# Nanobody variants against a carbohydrate-binding protein

The target, a carbohydrate-binding protein: MRKSIVSASNAGASPEVGEWLDLDSVARVEITSEDPAFPIEHALGKDVTTGWRASMTGPQIVRLLFDAPLAIRRIQLHFVDKVSERSQEFAVFAGEVGELGEVVRQQWNFSPHGTTEESEDYTVDLRDVTVLELRIDPDRSHDPKQSRHHASLQRLRLA

The starting nanobody (numbered sequentially along the chain): DVQLVESGGGLVQPGGSLRLSCAASGRFFSLMDMGWFRQAPGKEREFVVAITSGGSTYDAVSLEGRFTISRDNAKNTVYLQINSLRPEDTAVYYCASLFFLSERGAYVANEYQYWGQGTLVTVSS

Here is the predicted structure of the unmutated complex.
Amino acid sequence: MRKSIVSASNAGASPEVGEWLDLDSVARVEITSEDPAFPIEHALGKDVTTGWRASMTGPQIVRLLFDAPLAIRRIQLHFVDKVSERSQEFAVFAGEVGELGEVVRQQWNFSPHGTTEESEDYTVDLRDVTVLELRIDPDRSHDPKQSRHHASLQRLRLA
Amino acid sequence: DVQLVESGGGLVQPGGSLRLSCAASGRFFSLMDMGWFRQAPGKEREFVVAITSGGSTYDAVSLEGRFTISRDNAKNTVYLQINSLRPEDTAVYYCASLFFLSERGAYVANEYQYWGQGTLVTVSS
């Protein structure tokens, strides 16, 4: 007897796991700052572009407000910095207005002669989400001299 | 962008009380840690009090509890209550804010990202 290889695992590879939400059509965005040359739509849109960059140094927030509650099963983040030596931290919060919970938190060390990109791809199980916030601290170093960096975000996608 | 506007400064007599307000613009007030700093003529800017986004408060021990901070998230406003005013409390008072992602930094001015322009308090008879 041969066991079926057409197991239930085929159902787990459904097309919507690979289909990204069209954030322009389902959400509005609030941000703490942006460089006009690197606006937030360059990180949230359908096409690959230059990403978003903050116009101010230090921690930043990108908040998505969904038009209707939705489920989120996947969070993908991409950050690029080819020039700075810095220790980044970010966290994602999600839920309803006034009742957000932490979903993920990650630290990363950028170095121009080492790691210049951070790619994160999380499988999550979030339901009835109306708000998602990406909170970025671009540099957690304790160097008081010159440790002022701008946050940036190459891509944020949700499924 | 976040903008902070202080009000309520002015001339007060020693022993009096004064309440300062800091109105915050923007849609992120509930996530902000807020602080009050002051700078007397010829001195460095000094920490007075702070309140976290969660409502915990911290104050400078040297000020002997005469300074109380509170926040009203519905009005996007932070208050500084100053009691038992003394001539050495004469200073420009600054509201400041930061978004808190990790612990620490509430006492250090360099950690604050946004600053008001200040309001002058003069304690004199």

Structures and binding changes alike come from a computer model's assessment of each variant's interface, not from measurement.

## 1. p.Leu101Ile

With p.Leu101Ile in the binder's CDR3, predicted affinity decreases. Leu101 lies against target strand residues Glu89, Phe90, Arg135, Ile136 and Asp137, with a backbone hydrogen bond to target Arg105. Isoleucine is equally hydrophobic but branches nearer the backbone, so shape may matter here, although the variant cannot be placed reliably. The starting sequence remains the working design.

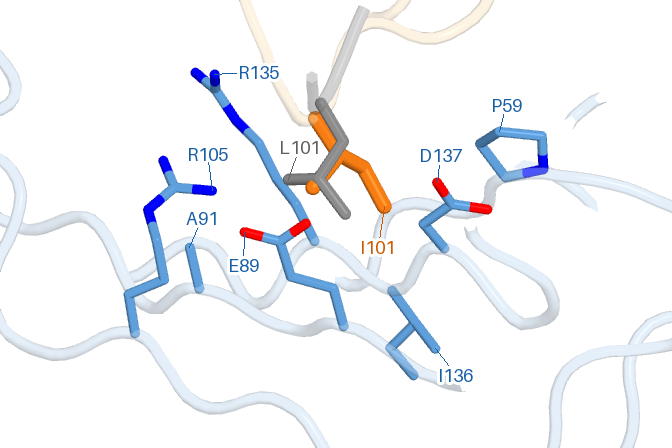
The p.Leu101Ile mutation near target Glu89, Arg135 and Asp137, with the old side chain gray, the new one orange and target residues blue. Throughout, dashed lines are the polar contacts of just the one model drawn; the text follows the consensus of the predictions, so the two can differ.

## 2. p.Arg27His, p.Phe28Tyr and p.Leu31Ile

These CDR1 mutations together decrease predicted affinity sharply. In the working design, Arg27 forms a salt bridge with target Glu30, Phe28 covers target Glu30, Ile31, Thr32, Ile61 and Arg63, and Leu31 meets target Ile61 and Arg135. Histidine, shorter and mostly neutral, is a poor substitute in a salt bridge. The new binding mode is uncertain, however, and no single mutation can be blamed.

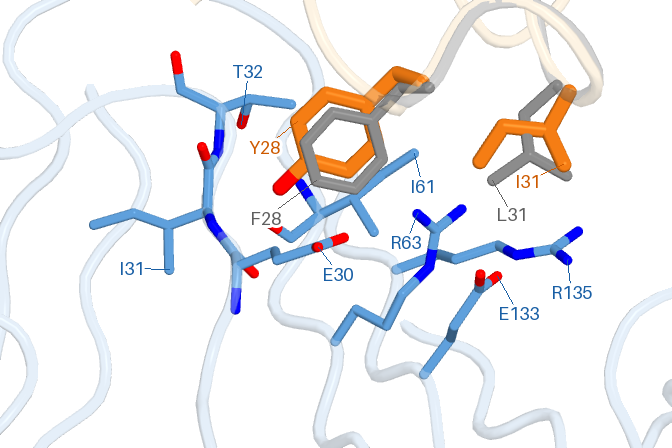
The p.Phe28Tyr and p.Leu31Ile mutations, overlaid on the earlier pose beside target Glu30, Ile61 and Arg135.

## 3. p.Gln113Tyr

Predicted affinity decreases with p.Gln113Tyr in CDR3. Gln113 rests on the target's loop residue Pro59 and hydrogen-bonds to its backbone. A rigid ring may be unable to reproduce that bond, but the model offers no dependable arrangement to check. Gln113 stays for now.

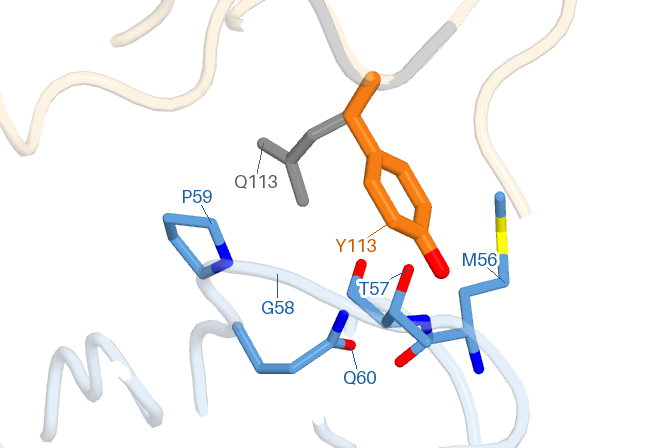
The p.Gln113Tyr mutation, superimposed on the earlier pose near target Met56, Gly58 and Pro59.

## 4. p.Leu101Asn

The CDR3 mutation p.Leu101Asn decreases predicted affinity. Asparagine is close to leucine in shape but polar, and burying its amide against target Phe90 and Ile136 could be costly. Its contacts are unresolved. Taken with the isoleucine variant, this suggests that the starting pose depends on both leucine's shape and its hydrophobicity.

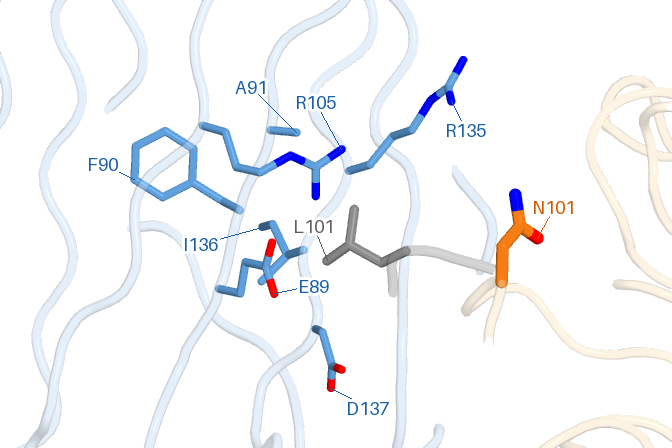
The p.Leu101Asn mutation, laid over the earlier pose among target Glu89, Phe90 and Ile136.

## 5. p.Phe28Asp, p.Ser102Asn and p.Gln113Ile

Combining p.Phe28Asp in CDR1 with p.Ser102Asn and p.Gln113Ile in CDR3 brings a large decrease in predicted affinity. Aspartate replaces a broad ring with a negative charge near target Glu30, and isoleucine has no side-chain group to bond with target Pro59. Ser102 only grazes target Glu89 to begin with. The first two changes are plausible causes, but neither is isolated and the complex is poorly defined.

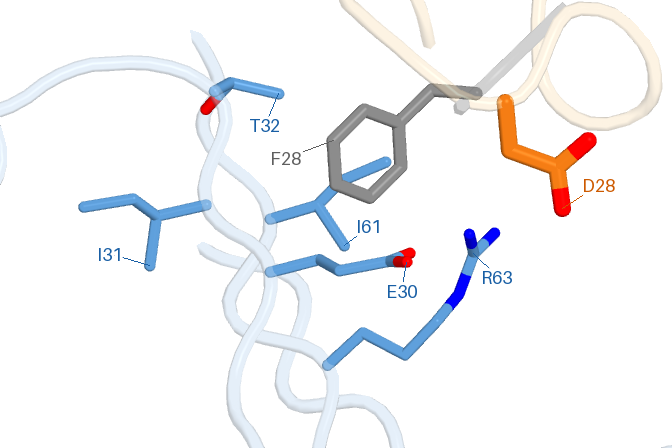
The p.Phe28Asp mutation, overlaid on the earlier pose near target Glu30, Ile61 and Arg63.

## 6. p.Phe28Met

For p.Phe28Met in CDR1, predicted affinity decreases. Methionine keeps the position hydrophobic but lacks the flat face that Phe28 spreads from target Glu30 to Arg63. This patch may prefer a ring, though the model settles on no clear geometry for the variant. The working design keeps Phe28.

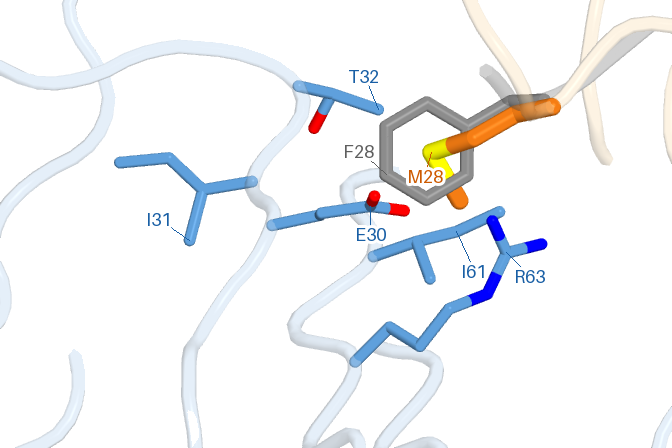
The p.Phe28Met mutation, superimposed on the earlier pose beside target Ile31, Thr32 and Ile61.

## 7. p.Leu31Arg

Introducing p.Leu31Arg into CDR1 decreases predicted affinity. The binder's Leu31 sits against target Ile61 and Arg135, so arginine would bring a long, positive side chain toward a hydrophobic residue and a like charge. Repulsion or crowding is a reasonable guess, since the new contacts cannot be trusted.

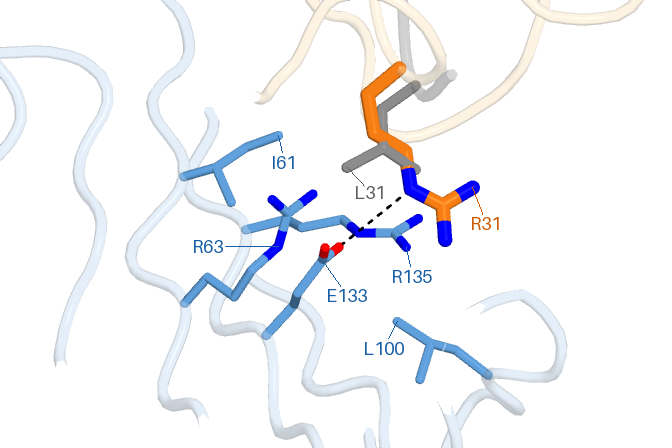
The p.Leu31Arg mutation near target Ile61, Arg63, Glu133 and Arg135.

## 8. p.Leu31Met, p.Leu101Asn and p.Ser102Tyr

Predicted affinity decreases when p.Leu31Met in CDR1 joins p.Leu101Asn and p.Ser102Tyr in CDR3. Both leucines that meet target Arg135 are replaced, and a bulky ring is added near target Glu89. No reliable pose emerges. Asn101 is already unfavorable alone, so we learn only that the other mutations do not rescue it. The starting sequence is still the working design.

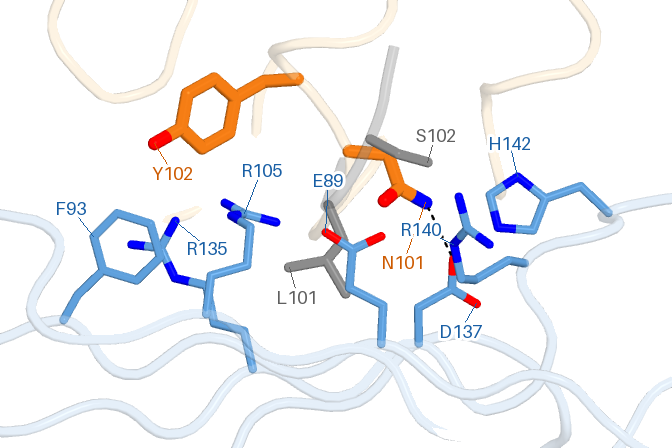
The p.Leu101Asn and p.Ser102Tyr mutations near target Glu89, Arg135 and Asp137.

## 9. p.Phe28Trp, p.Leu31Val and p.Gln113Tyr

With p.Phe28Trp and p.Leu31Val in CDR1 and p.Gln113Tyr in CDR3, predicted affinity increases greatly. Trp28 covers the same target residues as Phe28, using a larger ring. Val31 keeps contact with target Ile61 and Arg135 and adds a backbone hydrogen bond to the latter. Tyr113 gives up the glutamine's hydrogen bond but lies against target Gly58, Pro59 and His142.

The pose also shifts. The binder's Arg27 loses its salt bridge with target Glu30, and Phe100 replaces Leu101 against target Glu89. The binder's Leu98 reaches target Pro59, while its Phe99 forms a backbone hydrogen bond with target Arg135.

Tyr113 is unfavorable alone, so its effect seems to depend on context, and no single mutation earns the credit. This variant becomes the working design.

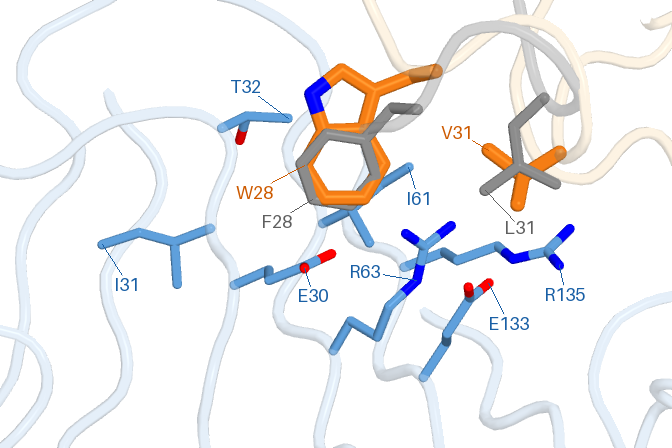
The p.Phe28Trp and p.Leu31Val mutations beside target Glu30, Ile61, Arg63 and Arg135.

## 10. p.Leu98Trp

A steep decrease in predicted affinity follows p.Leu98Trp in CDR3. Tryptophan keeps leucine's contact with target Pro59 and also reaches target Asp137. Elsewhere, the binder's Phe100 leaves target Phe93, and its Glu111 loses a salt bridge with target Arg140, while also escaping the like charge of target Glu89. The bulkier ring probably displaces the rest of the loop, costing more than it adds. Leu98 stays.

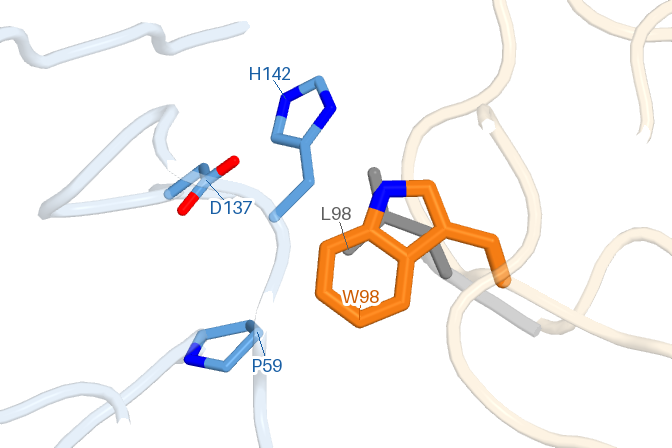
The p.Leu98Trp mutation near target Pro59, Asp137 and His142.

## 11. p.Phe100Met

The CDR3 mutation p.Phe100Met increases predicted affinity. Phe100 occupies the site that Leu101 holds in the starting design: target Glu89, Phe90, Arg135, Ile136 and Asp137, with a backbone hydrogen bond to Arg105. Methionine preserves all of this but drops the ring's contacts with target Ala91 and Phe93. Contacts alone therefore do not explain the gain, though a flexible chain may fit with less strain. Met100 joins the working design.

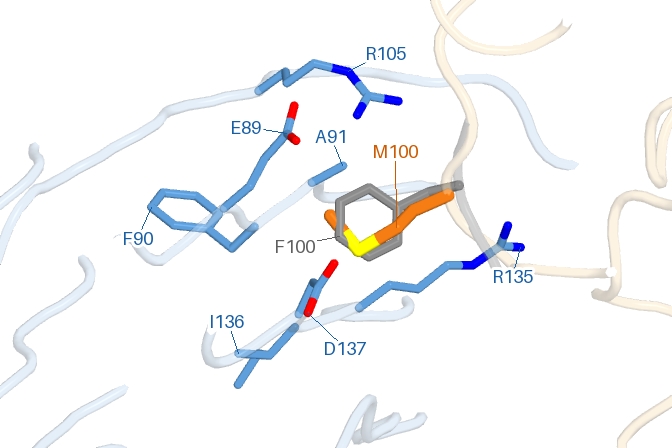
The p.Phe100Met mutation among target Glu89, Phe90, Arg105 and Arg135.

## 12. p.Ser53Thr

Predicted affinity decreases markedly with p.Ser53Thr in CDR2. Ser53 only brushes target Arg135, and threonine makes no consistent contact. The binder's Met100 gains target Ala91, while its Leu98 loses target Pro59. The added methyl group may nudge CDR3, but these small changes hardly account for so large an effect. Ser53 is retained.

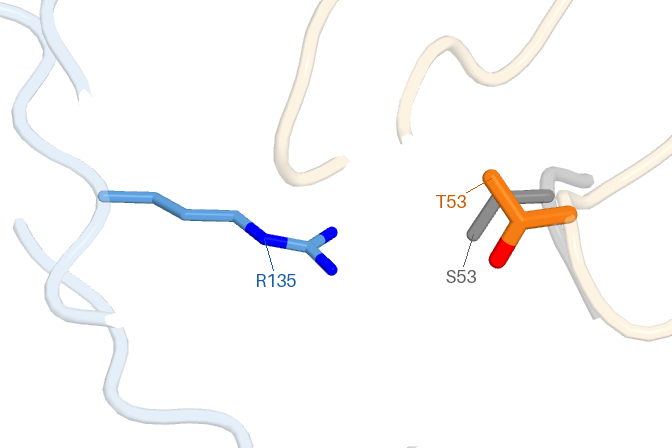
The p.Ser53Thr mutation near target Arg135.

## 13. p.Phe99Gln, p.Asn110Thr and p.Tyr114Asn

Together, these CDR3 mutations decrease predicted affinity substantially. In the working design, Phe99 spans target Pro59, Gln60, Ile61 and Arg135, Tyr114 leans on Pro59, and Asn110 has a backbone hydrogen bond with target His142. Replacing both rings with amides likely removes useful nonpolar cover around Pro59. The variant's placement is uncertain, and the individual effects cannot be separated.

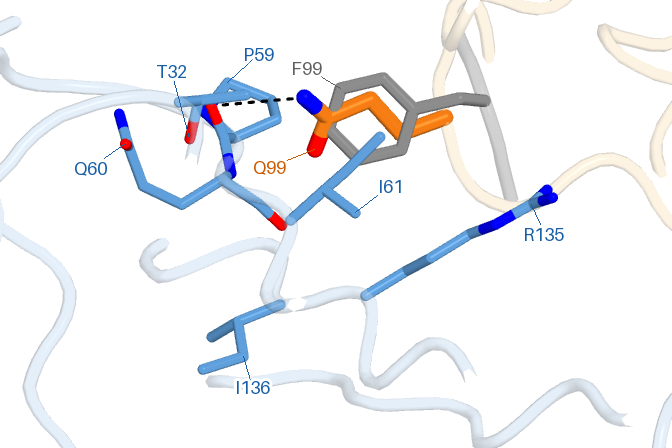
The p.Phe99Gln mutation beside target Pro59, Gln60, Ile61 and Arg135.

## 14. p.Val31Leu, p.Ser53Thr and p.Tyr113Ser

Making p.Val31Leu in CDR1, p.Ser53Thr in CDR2 and p.Tyr113Ser in CDR3 decreases predicted affinity sharply. Val31 now makes only glancing contact with target Ile61, Arg63, Glu133 and Arg135. Serine is too small to cover target Gly58, Pro59 and His142 as Tyr113 does. However, the model cannot position this variant with confidence, and Thr53 alone could explain the loss.

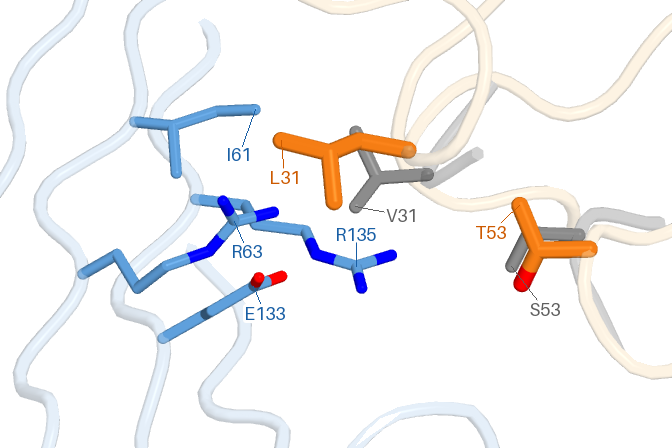
The p.Val31Leu and p.Ser53Thr mutations, laid over the earlier pose near target Ile61, Glu133 and Arg135.

## 15. p.Phe99Ile, p.Tyr112Leu and p.Tyr114Ile

Predicted affinity decreases heavily with these CDR3 mutations. Phe99 and Tyr114 both meet target Pro59, whereas Tyr112 only skims target His142. All the replacements are hydrophobic, which suggests that aromatic size or shape matters somewhere in this group. With no trustworthy pose, we cannot say where. The working design is unchanged.

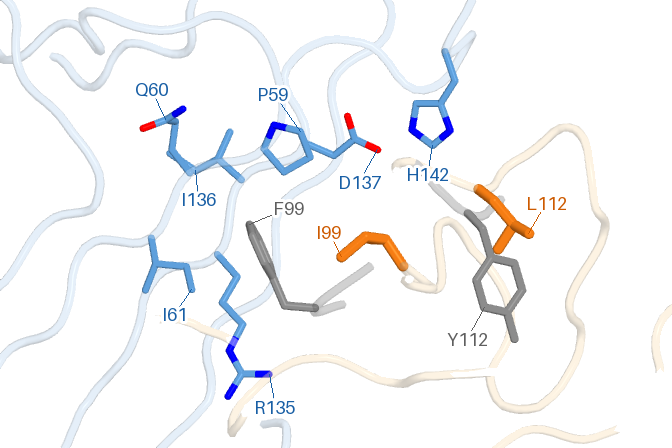
The p.Phe99Ile and p.Tyr112Leu mutations, overlaid on the earlier pose near target Pro59, Ile61 and His142.

## 16. p.Asn110Arg

With p.Asn110Arg in CDR3, predicted affinity is essentially unchanged. Arginine keeps the backbone hydrogen bond with target His142 and adds a bond to the backbone of target Ser141. The new bond may be offset by the cost of immobilizing a long side chain. Asn110 stays.

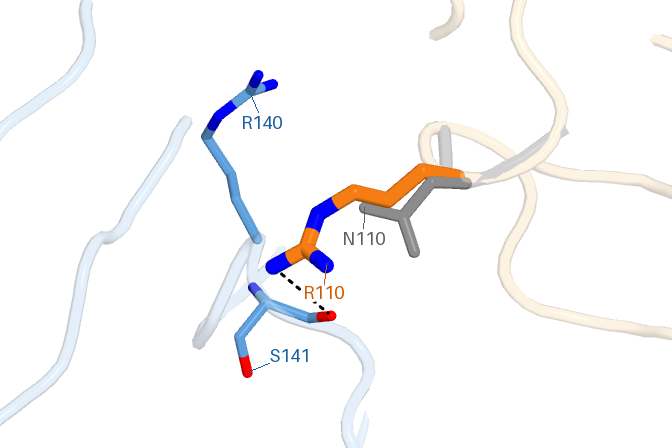
The p.Asn110Arg mutation near target Arg140 and Ser141.

## The final design

The best design overall is variant 11, carrying p.Phe28Trp, p.Leu31Val, p.Phe100Met and p.Gln113Tyr. Its interface is confidently modelled, and its predicted affinity is far higher than that of the starting nanobody.

Final sequence: DVQLVESGGGLVQPGGSLRLSCAASGRWFSVMDMGWFRQAPGKEREFVVAITSGGSTYDAVSLEGRFTISRDNAKNTVYLQINSLRPEDTAVYYCASLFMLSERGAYVANEYYYWGQGTLVTVSS

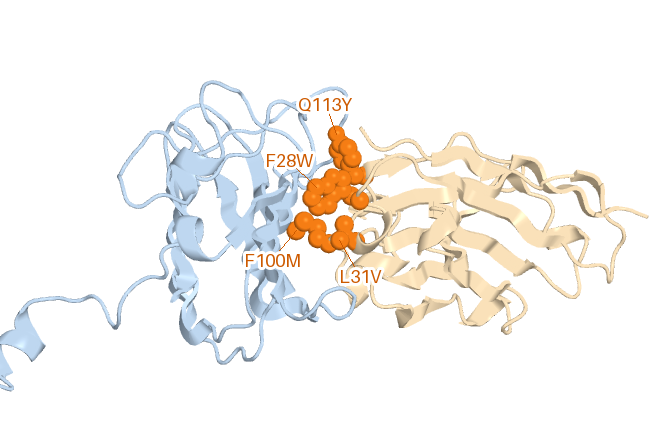
The whole final complex, with the target pale blue, the binder pale orange and side chains that differ from the start as orange spheres.

## What this target wants from a binder

The predictions favor a large aromatic at binder position 28, covering the target patch around Glu30, Ile61 and Arg63. Tryptophan serves there in company with a small, nonpolar Val31 and with Tyr113.

CDR3 carries most of the remaining interface. The target site around Phe90, Arg135 and Ile136 takes a nonpolar side chain, with methionine preferred over phenylalanine at binder position 100. Target Pro59 is surrounded by the binder's Leu98, Phe99, Tyr113 and Tyr114, and the predictions favor keeping this largely aromatic cluster. Backbone hydrogen bonds from binder positions 99, 100 and 110, along with the salt bridge from binder Glu111 to target Arg140, complete the fit.

The predictions argue against enlarging the binder's Leu98 to tryptophan or Ser53 to threonine, and against stripping rings from the cluster. In the starting pose, they also disfavor methionine at 28, arginine at 31, isoleucine or asparagine at 101, and tyrosine at 113 on its own.